Researcher: The target is bacterial holo-[acyl-carrier-protein] synthase.

Target sequence: MQTAHIGTDIIEISRIRKAIKAHSQRILNKIFTKREQEYCLSLTNPYPSFAARFAAKEAVAKALGTGIGKVVRWKDIEILKSSKHPEVYLPERVYKELGISKVLLSISHSREYATAVAVTLI

Starting nanobody, numbered sequentially along the chain: DVQLVESGGGLVQAGGSLRVSCAASGRTSSIDVMGWFRQAPGKEREFVAAIMLSIERTYYADSVKGRFTISRDSAKNTVYLQMNSLKPEDTAVYYCAADTTTLGRMPRDEEAYDYWGQGTQVTVSS

Predicted complex (target, then binder):
Amino acid sequence: MQTAHIGTDIIEISRIRKAIKAHSQRILNKIFTKREQEYCLSLTNPYPSFAARFAAKEAVAKALGTGIGKVVRWKDIEILKSSKHPEVYLPERVYKELGISKVLLSISHSREYATAVAVTLI
Amino acid sequence: DVQLVESGGGLVQAGGSLRVSCAASGRTSSIDVMGWFRQAPGKEREFVAAIMLSIERTYYADSVKGRFTISRDSAKNTVYLQMNSLKPEDTAVYYCAADTTTLGRMPRDEEAYDYWGQGTQVTVSS
């Protein structure tokens, strides 16, 4: 039996906005999948949603125990909207390598901050 | 072309502090991530800390969290690693690294870094 692990992250939305404005498509392609970019850019104000997905990827990587690196890369973690809550998509190899069955995610943002909490289940 | 020069290494007693720095020169405008790695004798090089300049986000290895702080001087292309509460296990050659490519930015993955300094020795005596 293995216990669930938890990860959390928070980031100022302005940091994401500034980075995207300064680096444009380069930073978008570095961190976000095409589907994530298409969804966020469809919004009148995309920056809270980008910031929330950045925080979500960090929180998931922390809950997995790896951080963002060789085992789990930025775009290996895909956060897509569903009717009830954000959904986390990971490659099957990550589930198998780390021995996890599911990742739960919650995200929220204010005008200034985006935050995420991730829980891994065995 | 980016050149990285580390400085500030030395000998320090356990519990002490030391600050190492890494000065970047050349085509520095393309640098996005700067990081510190270390290699102790007989061990593999390991991640210590990194700063992603575009988002101003810092990352730390668990073994150094709360003791080490990475920072940068925005007026210079220089990053610092403030090392407090040093332990003999922190003894290593500390390498500065930089990523200037459009490849994925994996702060903890040494293979993601394009440029490396020659290292500076930090020795922590007991």

Modeller: All structures and effects here come from computation, not from experimental measurement.

Researcher: What does p.Ser54Asn do in the nanobody's CDR2?

Modeller: Computed binding goes down. Neither the starting design nor this mutant is placed reliably on the target, so there are no contacts to explain why.

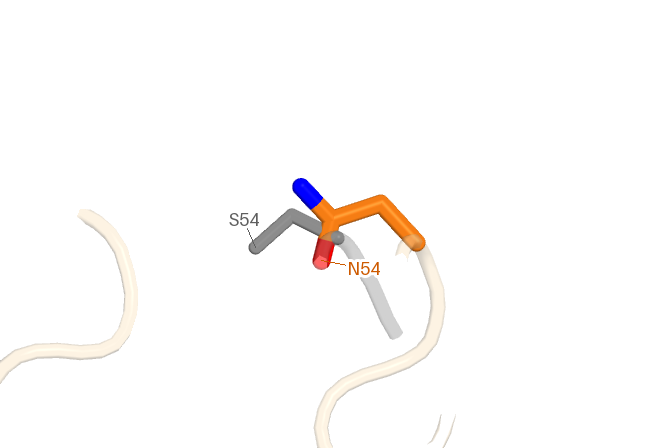
The p.Ser54Asn site, with no target residue near enough to draw; close-ups show old side chains in gray, new ones in orange and target residues in blue. Only one of the repeated predictions is pictured each time, with dashes for its possible hydrogen bonds; the text follows the consensus of the predictions, so the two can differ.

Researcher: And p.Met52Asp + p.Ile55Trp, both in CDR2?

Modeller: The pair lowers computed binding. It adds a charge and a bulky ring, but the pose stays uncertain and neither mutation can be singled out.

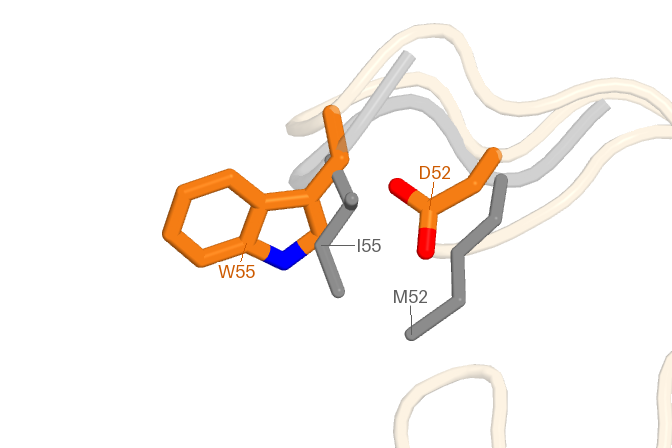
The p.Met52Asp + p.Ile55Trp sites, with no target residue close enough to show.

Researcher: What about p.Tyr59Phe, in the same loop?

Modeller: Computed binding falls. Only a hydroxyl is removed, but without a dependable pose I cannot say what it might have touched.

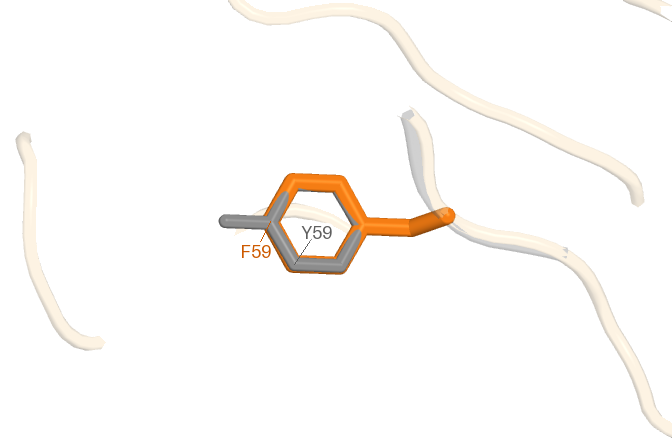
The p.Tyr59Phe site, with no target residue in drawing range.

Researcher: How does p.Ile55Lys + p.Thr102Ala fare?

Modeller: It takes computed binding down. CDR2 gains a positive charge and CDR3 loses a hydroxyl, and how the nanobody docks remains unresolved.

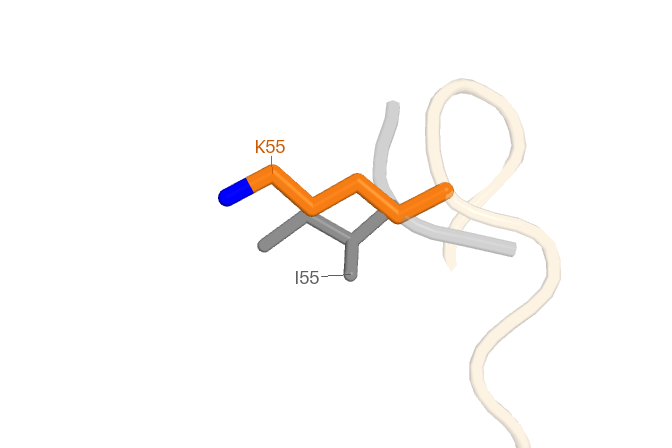
The p.Ile55Lys site, with no target residue near enough to draw.

Researcher: What happens with p.Asp109Gly in CDR3?

Modeller: Computed binding drops. Glycine removes a charge and tends to loosen a loop, though the placement is too uncertain to blame either effect.

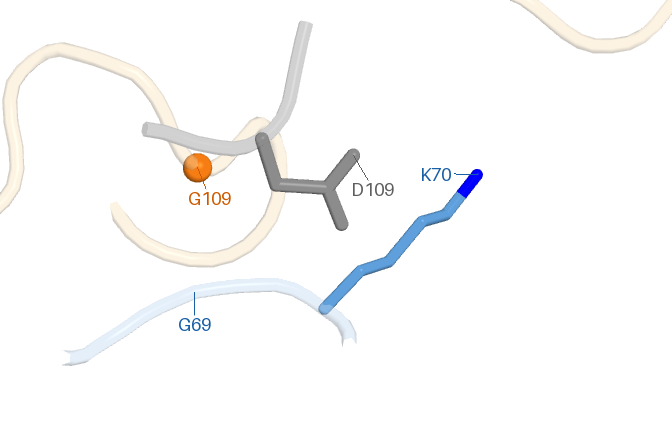
The p.Asp109Gly site with target Gly69 and Lys70.

Researcher: And p.Arg57His in CDR2?

Modeller: Down goes computed binding. Histidine is shorter than arginine and mostly uncharged, but neither version has contacts I can trust.

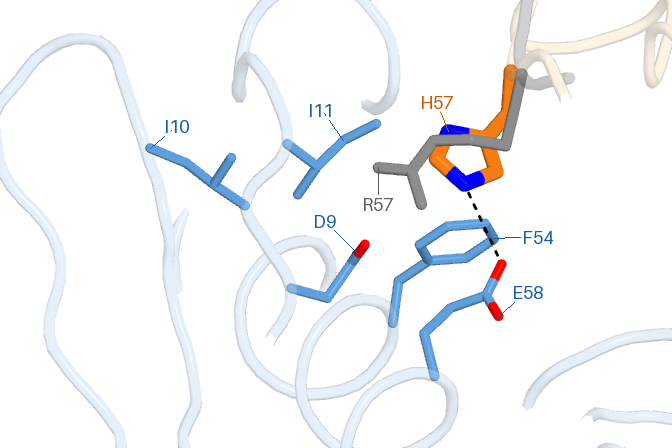
The p.Arg57His site with target Asp9, Ile10, Ile11, Phe54 and Glu58.

Researcher: What does p.Tyr59Ala do?

Modeller: Removing the whole ring lowers computed binding, again with no settled pose to interpret. The starting sequence is still the working design.

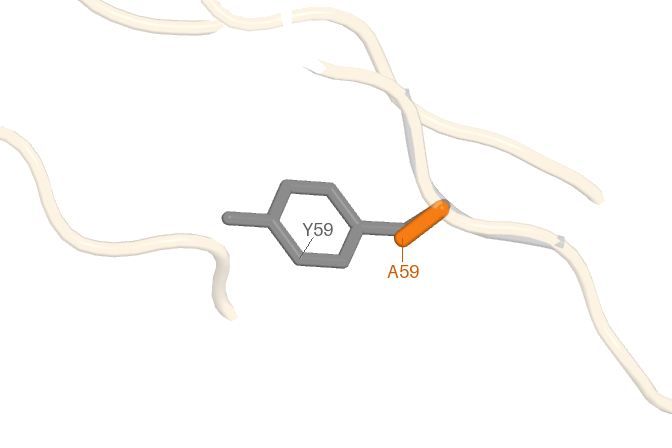
The p.Tyr59Ala site, with no target residue close enough to show.

Researcher: What about p.Ser54Phe?

Modeller: Computed binding goes up, and the nanobody now has a credible pose. Its new Phe54 rests against Ala19, Ile27 and Ile31, nonpolar residues in the target's helices. A large hydrophobic ring probably anchors CDR2 on this patch in a way that neither serine nor asparagine, both small and polar, can. This mutant becomes the working design.

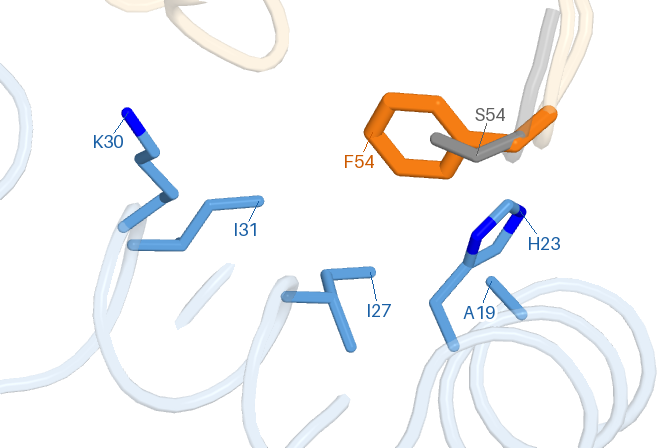
The p.Ser54Phe site with target Ala19, His23, Ile27, Lys30 and Ile31.

Researcher: On that background, what does p.Leu103Asn + p.Arg105Tyr do in CDR3?

Modeller: Computed binding goes up sharply. The nanobody's Leu103 lies against target Arg26, Ile27 and Lys30, whereas Asn103 has no lasting contact. Its Arg105 only grazes target Ile68, Gly69 and Trp74, whereas Tyr105 leans on Lys30 and makes a backbone hydrogen bond to Trp74.

Elsewhere in the nanobody, Ser30 gains a backbone hydrogen bond to target Arg26, Asp32 forms a salt bridge with target Lys30, and Phe54 reaches target Arg26. Its Ile55 and Gly104 lose backbone hydrogen bonds to target Arg15 and Trp74, respectively, and its Met106 leaves target Lys70.

Removing leucine may give CDR1 access to the target's basic helix, and removing arginine may ease repulsion, but the two effects cannot be separated. Both mutations join the working design.

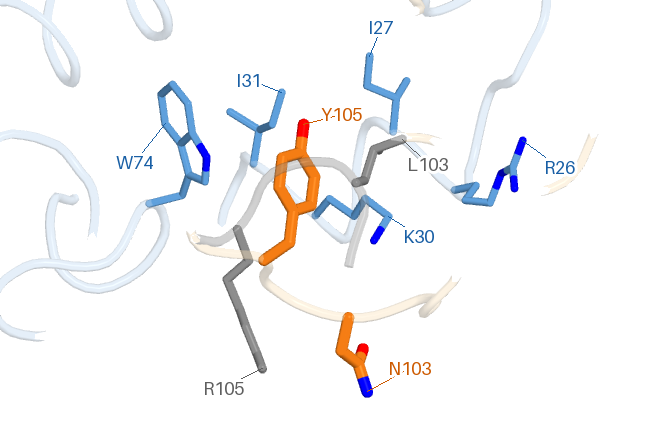
The p.Leu103Asn + p.Arg105Tyr sites with target Arg26, Ile27, Lys30, Ile31 and Trp74.

Researcher: What about p.Pro107Val, further along CDR3?

Modeller: Computed binding stays about level. Proline brushes target Ile68 and Trp74, and valine brushes only Ile68. The nanobody's Met106 shifts from target Arg73 to Lys70, while its Asp109 trades packing on that lysine for a hydrogen bond to the lysine's backbone. These small exchanges seem to cancel, and the working design keeps proline.

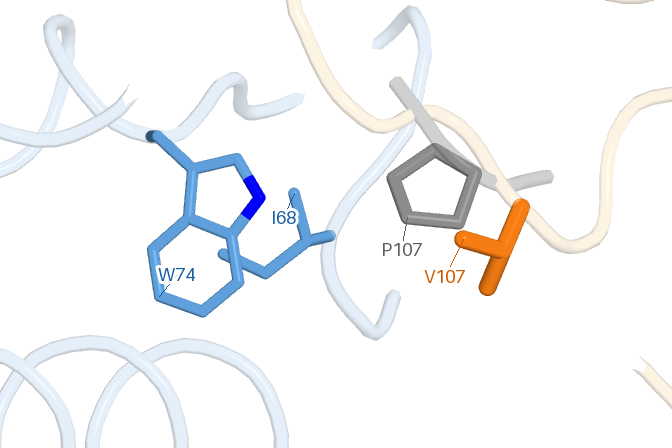
The p.Pro107Val site with target Ile68 and Trp74.

Researcher: How does p.Arg57Lys + p.Tyr105Thr compare?

Modeller: Computed binding goes down steeply. The nanobody's Arg57 forms salt bridges with target Asp9 and Glu58, lies on target Phe54, and hydrogen-bonds to the backbone of Ile10 in a target strand. Lysine keeps everything except that hydrogen bond. Thr105 retains the backbone bond to target Trp74, but hydrogen-bonds to target Lys30 instead of packing against it.

Arginine's broad guanidinium group can serve more partners than lysine's amine, and threonine covers less surface than tyrosine. Either loss could matter, and neither mutation is kept.

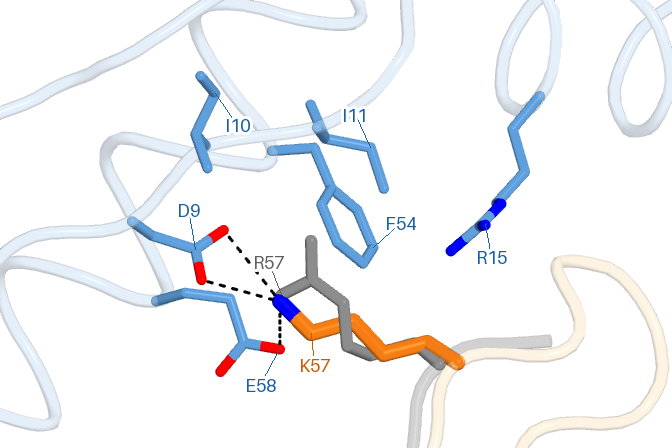
The p.Arg57Lys site with target Asp9, Ile10, Ile11, Arg15, Phe54 and Glu58.

Researcher: What does p.Ser30Gly + p.Asp32Asn do in CDR1?

Modeller: There is a large drop in computed binding. The nanobody's Ser30 makes a backbone hydrogen bond to target Arg26, while Gly30 holds no stable contact. Its Asp32 packs against and forms salt bridges with both Arg26 and Lys30 of the target, while neutral Asn32 hardly reaches Lys30. In CDR3, Tyr105 also loses its bond to target Trp74, and Met106 comes off target Arg73.

Losing the negative charge beside two basic residues is a plausible cause, though glycine's flexibility may contribute. The working design stands.

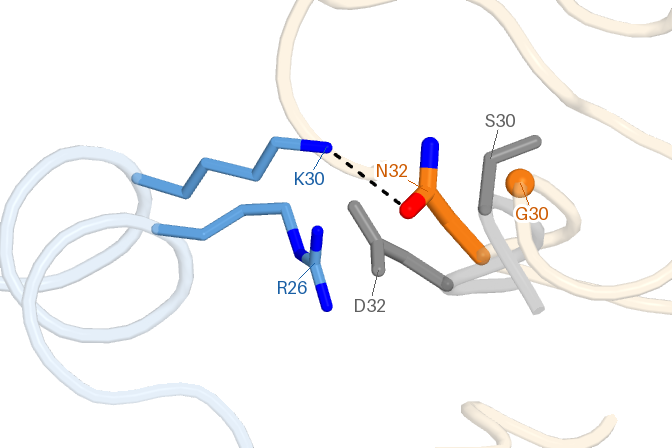
The p.Ser30Gly + p.Asp32Asn sites with target Arg26 and Lys30.

Researcher: And p.Ser30Arg + p.Tyr59His?

Modeller: Computed binding declines. The nanobody's Arg30 merely skims target Arg26, without serine's backbone hydrogen bond, and it brings like charges together. His59 both hydrogen-bonds to and packs against target Glu58, as tyrosine does. The contacts therefore point toward position 30, but the pairing leaves that unproven. Neither mutation is carried forward.

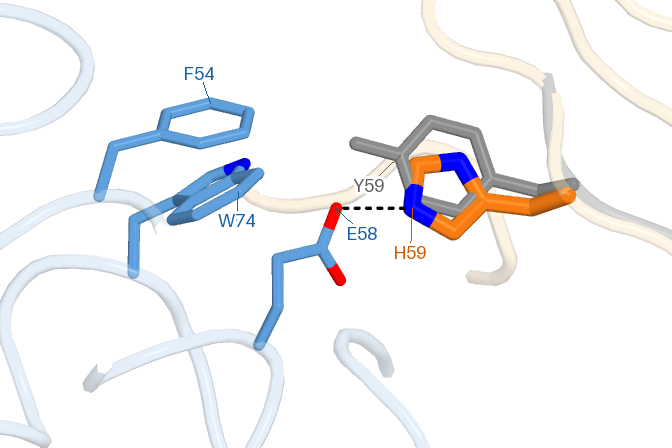
The p.Tyr59His site with target Phe54, Glu58 and Trp74.

Researcher: What happens with p.Met52Tyr?

Modeller: Computed binding falls a long way. The nanobody's Met52 fits against two aromatic residues in the target's helices, Phe54 and Trp74. Tyrosine makes only glancing contact with target Ile31 and Trp74, and the nanobody's Tyr105 loses its backbone bond to Trp74. A flexible, nonpolar chain probably adapts to this space better than a rigid ring. Methionine stays.

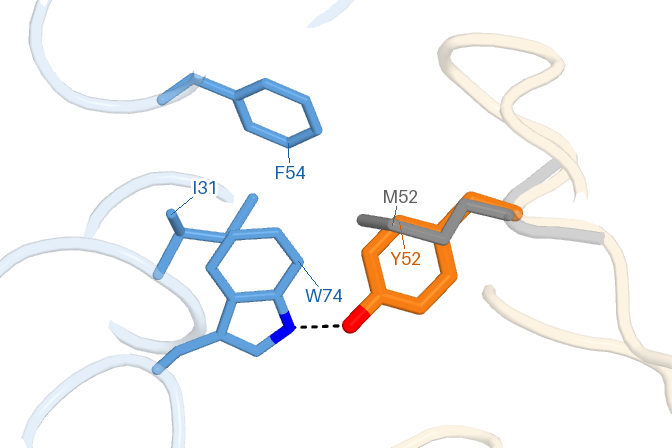
The p.Met52Tyr site with target Ile31, Phe54 and Trp74.

Researcher: What about p.Tyr59Gln?

Modeller: It sends computed binding far down. Glutamine loses both the hydrogen bond and the packing that tyrosine has with target Glu58, and just grazes target Ile68. CDR3 loosens too: its Tyr105, Met106 and Asp109 lose contacts with target Trp74, Arg73 and Lys70, respectively.

Polarity alone seems insufficient. A ring bearing a hydrogen-bond donor would fit the histidine contacts and the declines with phenylalanine and alanine, although those two lack reliable poses. The working design keeps tyrosine.

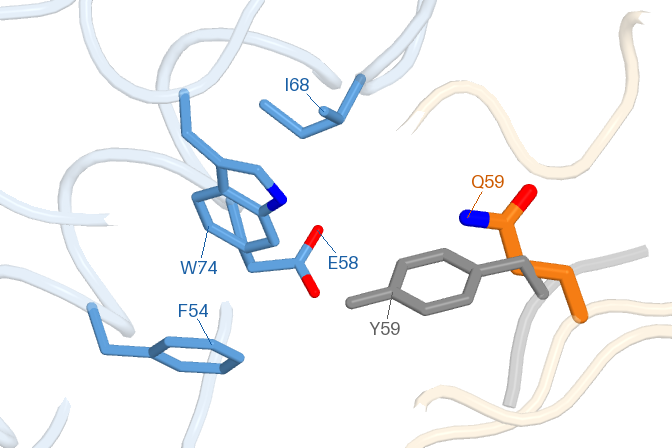
The p.Tyr59Gln site with target Phe54, Glu58, Ile68 and Trp74.

Researcher: What does p.Asp109Tyr do?

Modeller: Computed binding rises substantially. The nanobody's Asp109 only packs against Lys70 in a target loop. Tyrosine keeps that contact, extends onto Val71 and hydrogen-bonds to the Lys70 backbone.

The neighbouring CDR3 residues rearrange. Gly104 gains a backbone-to-backbone hydrogen bond with target Trp74. Tyr105 gives up its packing on target Lys30 and its bond to Trp74, instead lying on target Val71 and hydrogen-bonding to Arg73. Met106 leaves target Gly69.

The ring probably covers the target loop's nonpolar surface better than aspartate, something glycine could not do either. This mutant becomes the working design.

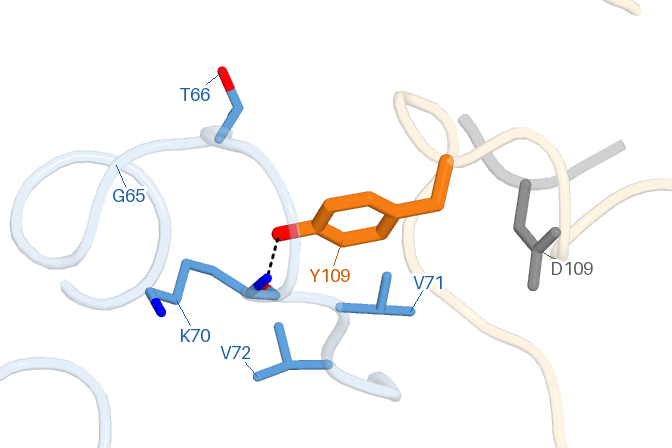
The p.Asp109Tyr site with target Gly65, Thr66, Lys70, Val71 and Val72.

Researcher: Which design is best overall?

Modeller: The one carrying p.Ser54Phe + p.Leu103Asn + p.Arg105Tyr + p.Asp109Tyr. Its computed binding is far above that of the starting design, and its interface is predicted with confidence.

Its sequence: DVQLVESGGGLVQAGGSLRVSCAASGRTSSIDVMGWFRQAPGKEREFVAAIMLFIERTYYADSVKGRFTISRDSAKNTVYLQMNSLKPEDTAVYYCAADTTTNGYMPRYEEAYDYWGQGTQVTVSS

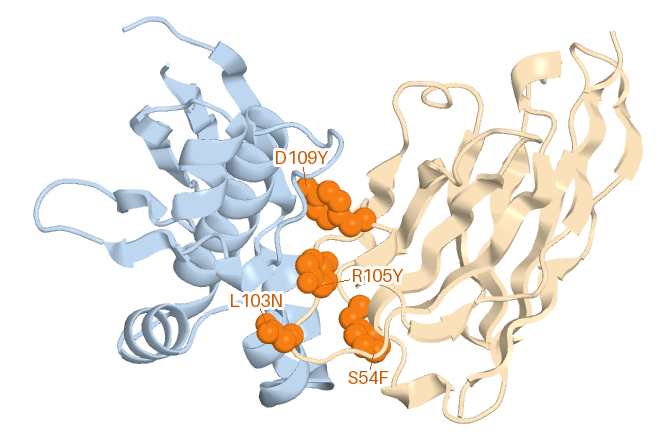
The whole final complex, with the target in pale blue, the nanobody in pale orange and side chains that differ from the start as orange spheres.

Researcher: What does this target want from a binder?

Modeller: The predictions favor a different chemistry on each loop. In CDR1, they favor an acidic Asp32 facing target Arg26 and Lys30, with backbone hydrogen bonds from nanobody positions 29 to 31 to that arginine. Asp99 in CDR3 also pairs with target Lys30, though it is never varied.

In CDR2, they favor a hydrophobic ring at 54, which finally sits on target His23, Arg26 and Ile27, and flexible Met52 against target Phe54 and Trp74. The nanobody's Arg57 bridges the target's acidic Asp9 and Glu58, and its Tyr59 offers Glu58 both a ring and a hydroxyl.

In CDR3, they favor tyrosines at 105 and 109 along the target loop from Lys70 to Arg73. The nanobody's Gly104 and Met106 pair backbones with target Trp74 and Val72, and the methionine also lies against target Glu58 and Ala61. Asparagine at 103 is supported only together with Tyr105, and position 107 tolerates valine.

The predictions disfavor a small polar residue at nanobody position 54, tyrosine at 52, and replacing Tyr59. Less certainly, since the evidence comes from paired mutations or uncertain poses, they argue against neutralizing Asp32, putting glycine or arginine at 30, shortening Tyr105, or replacing Arg57, even with another positive charge.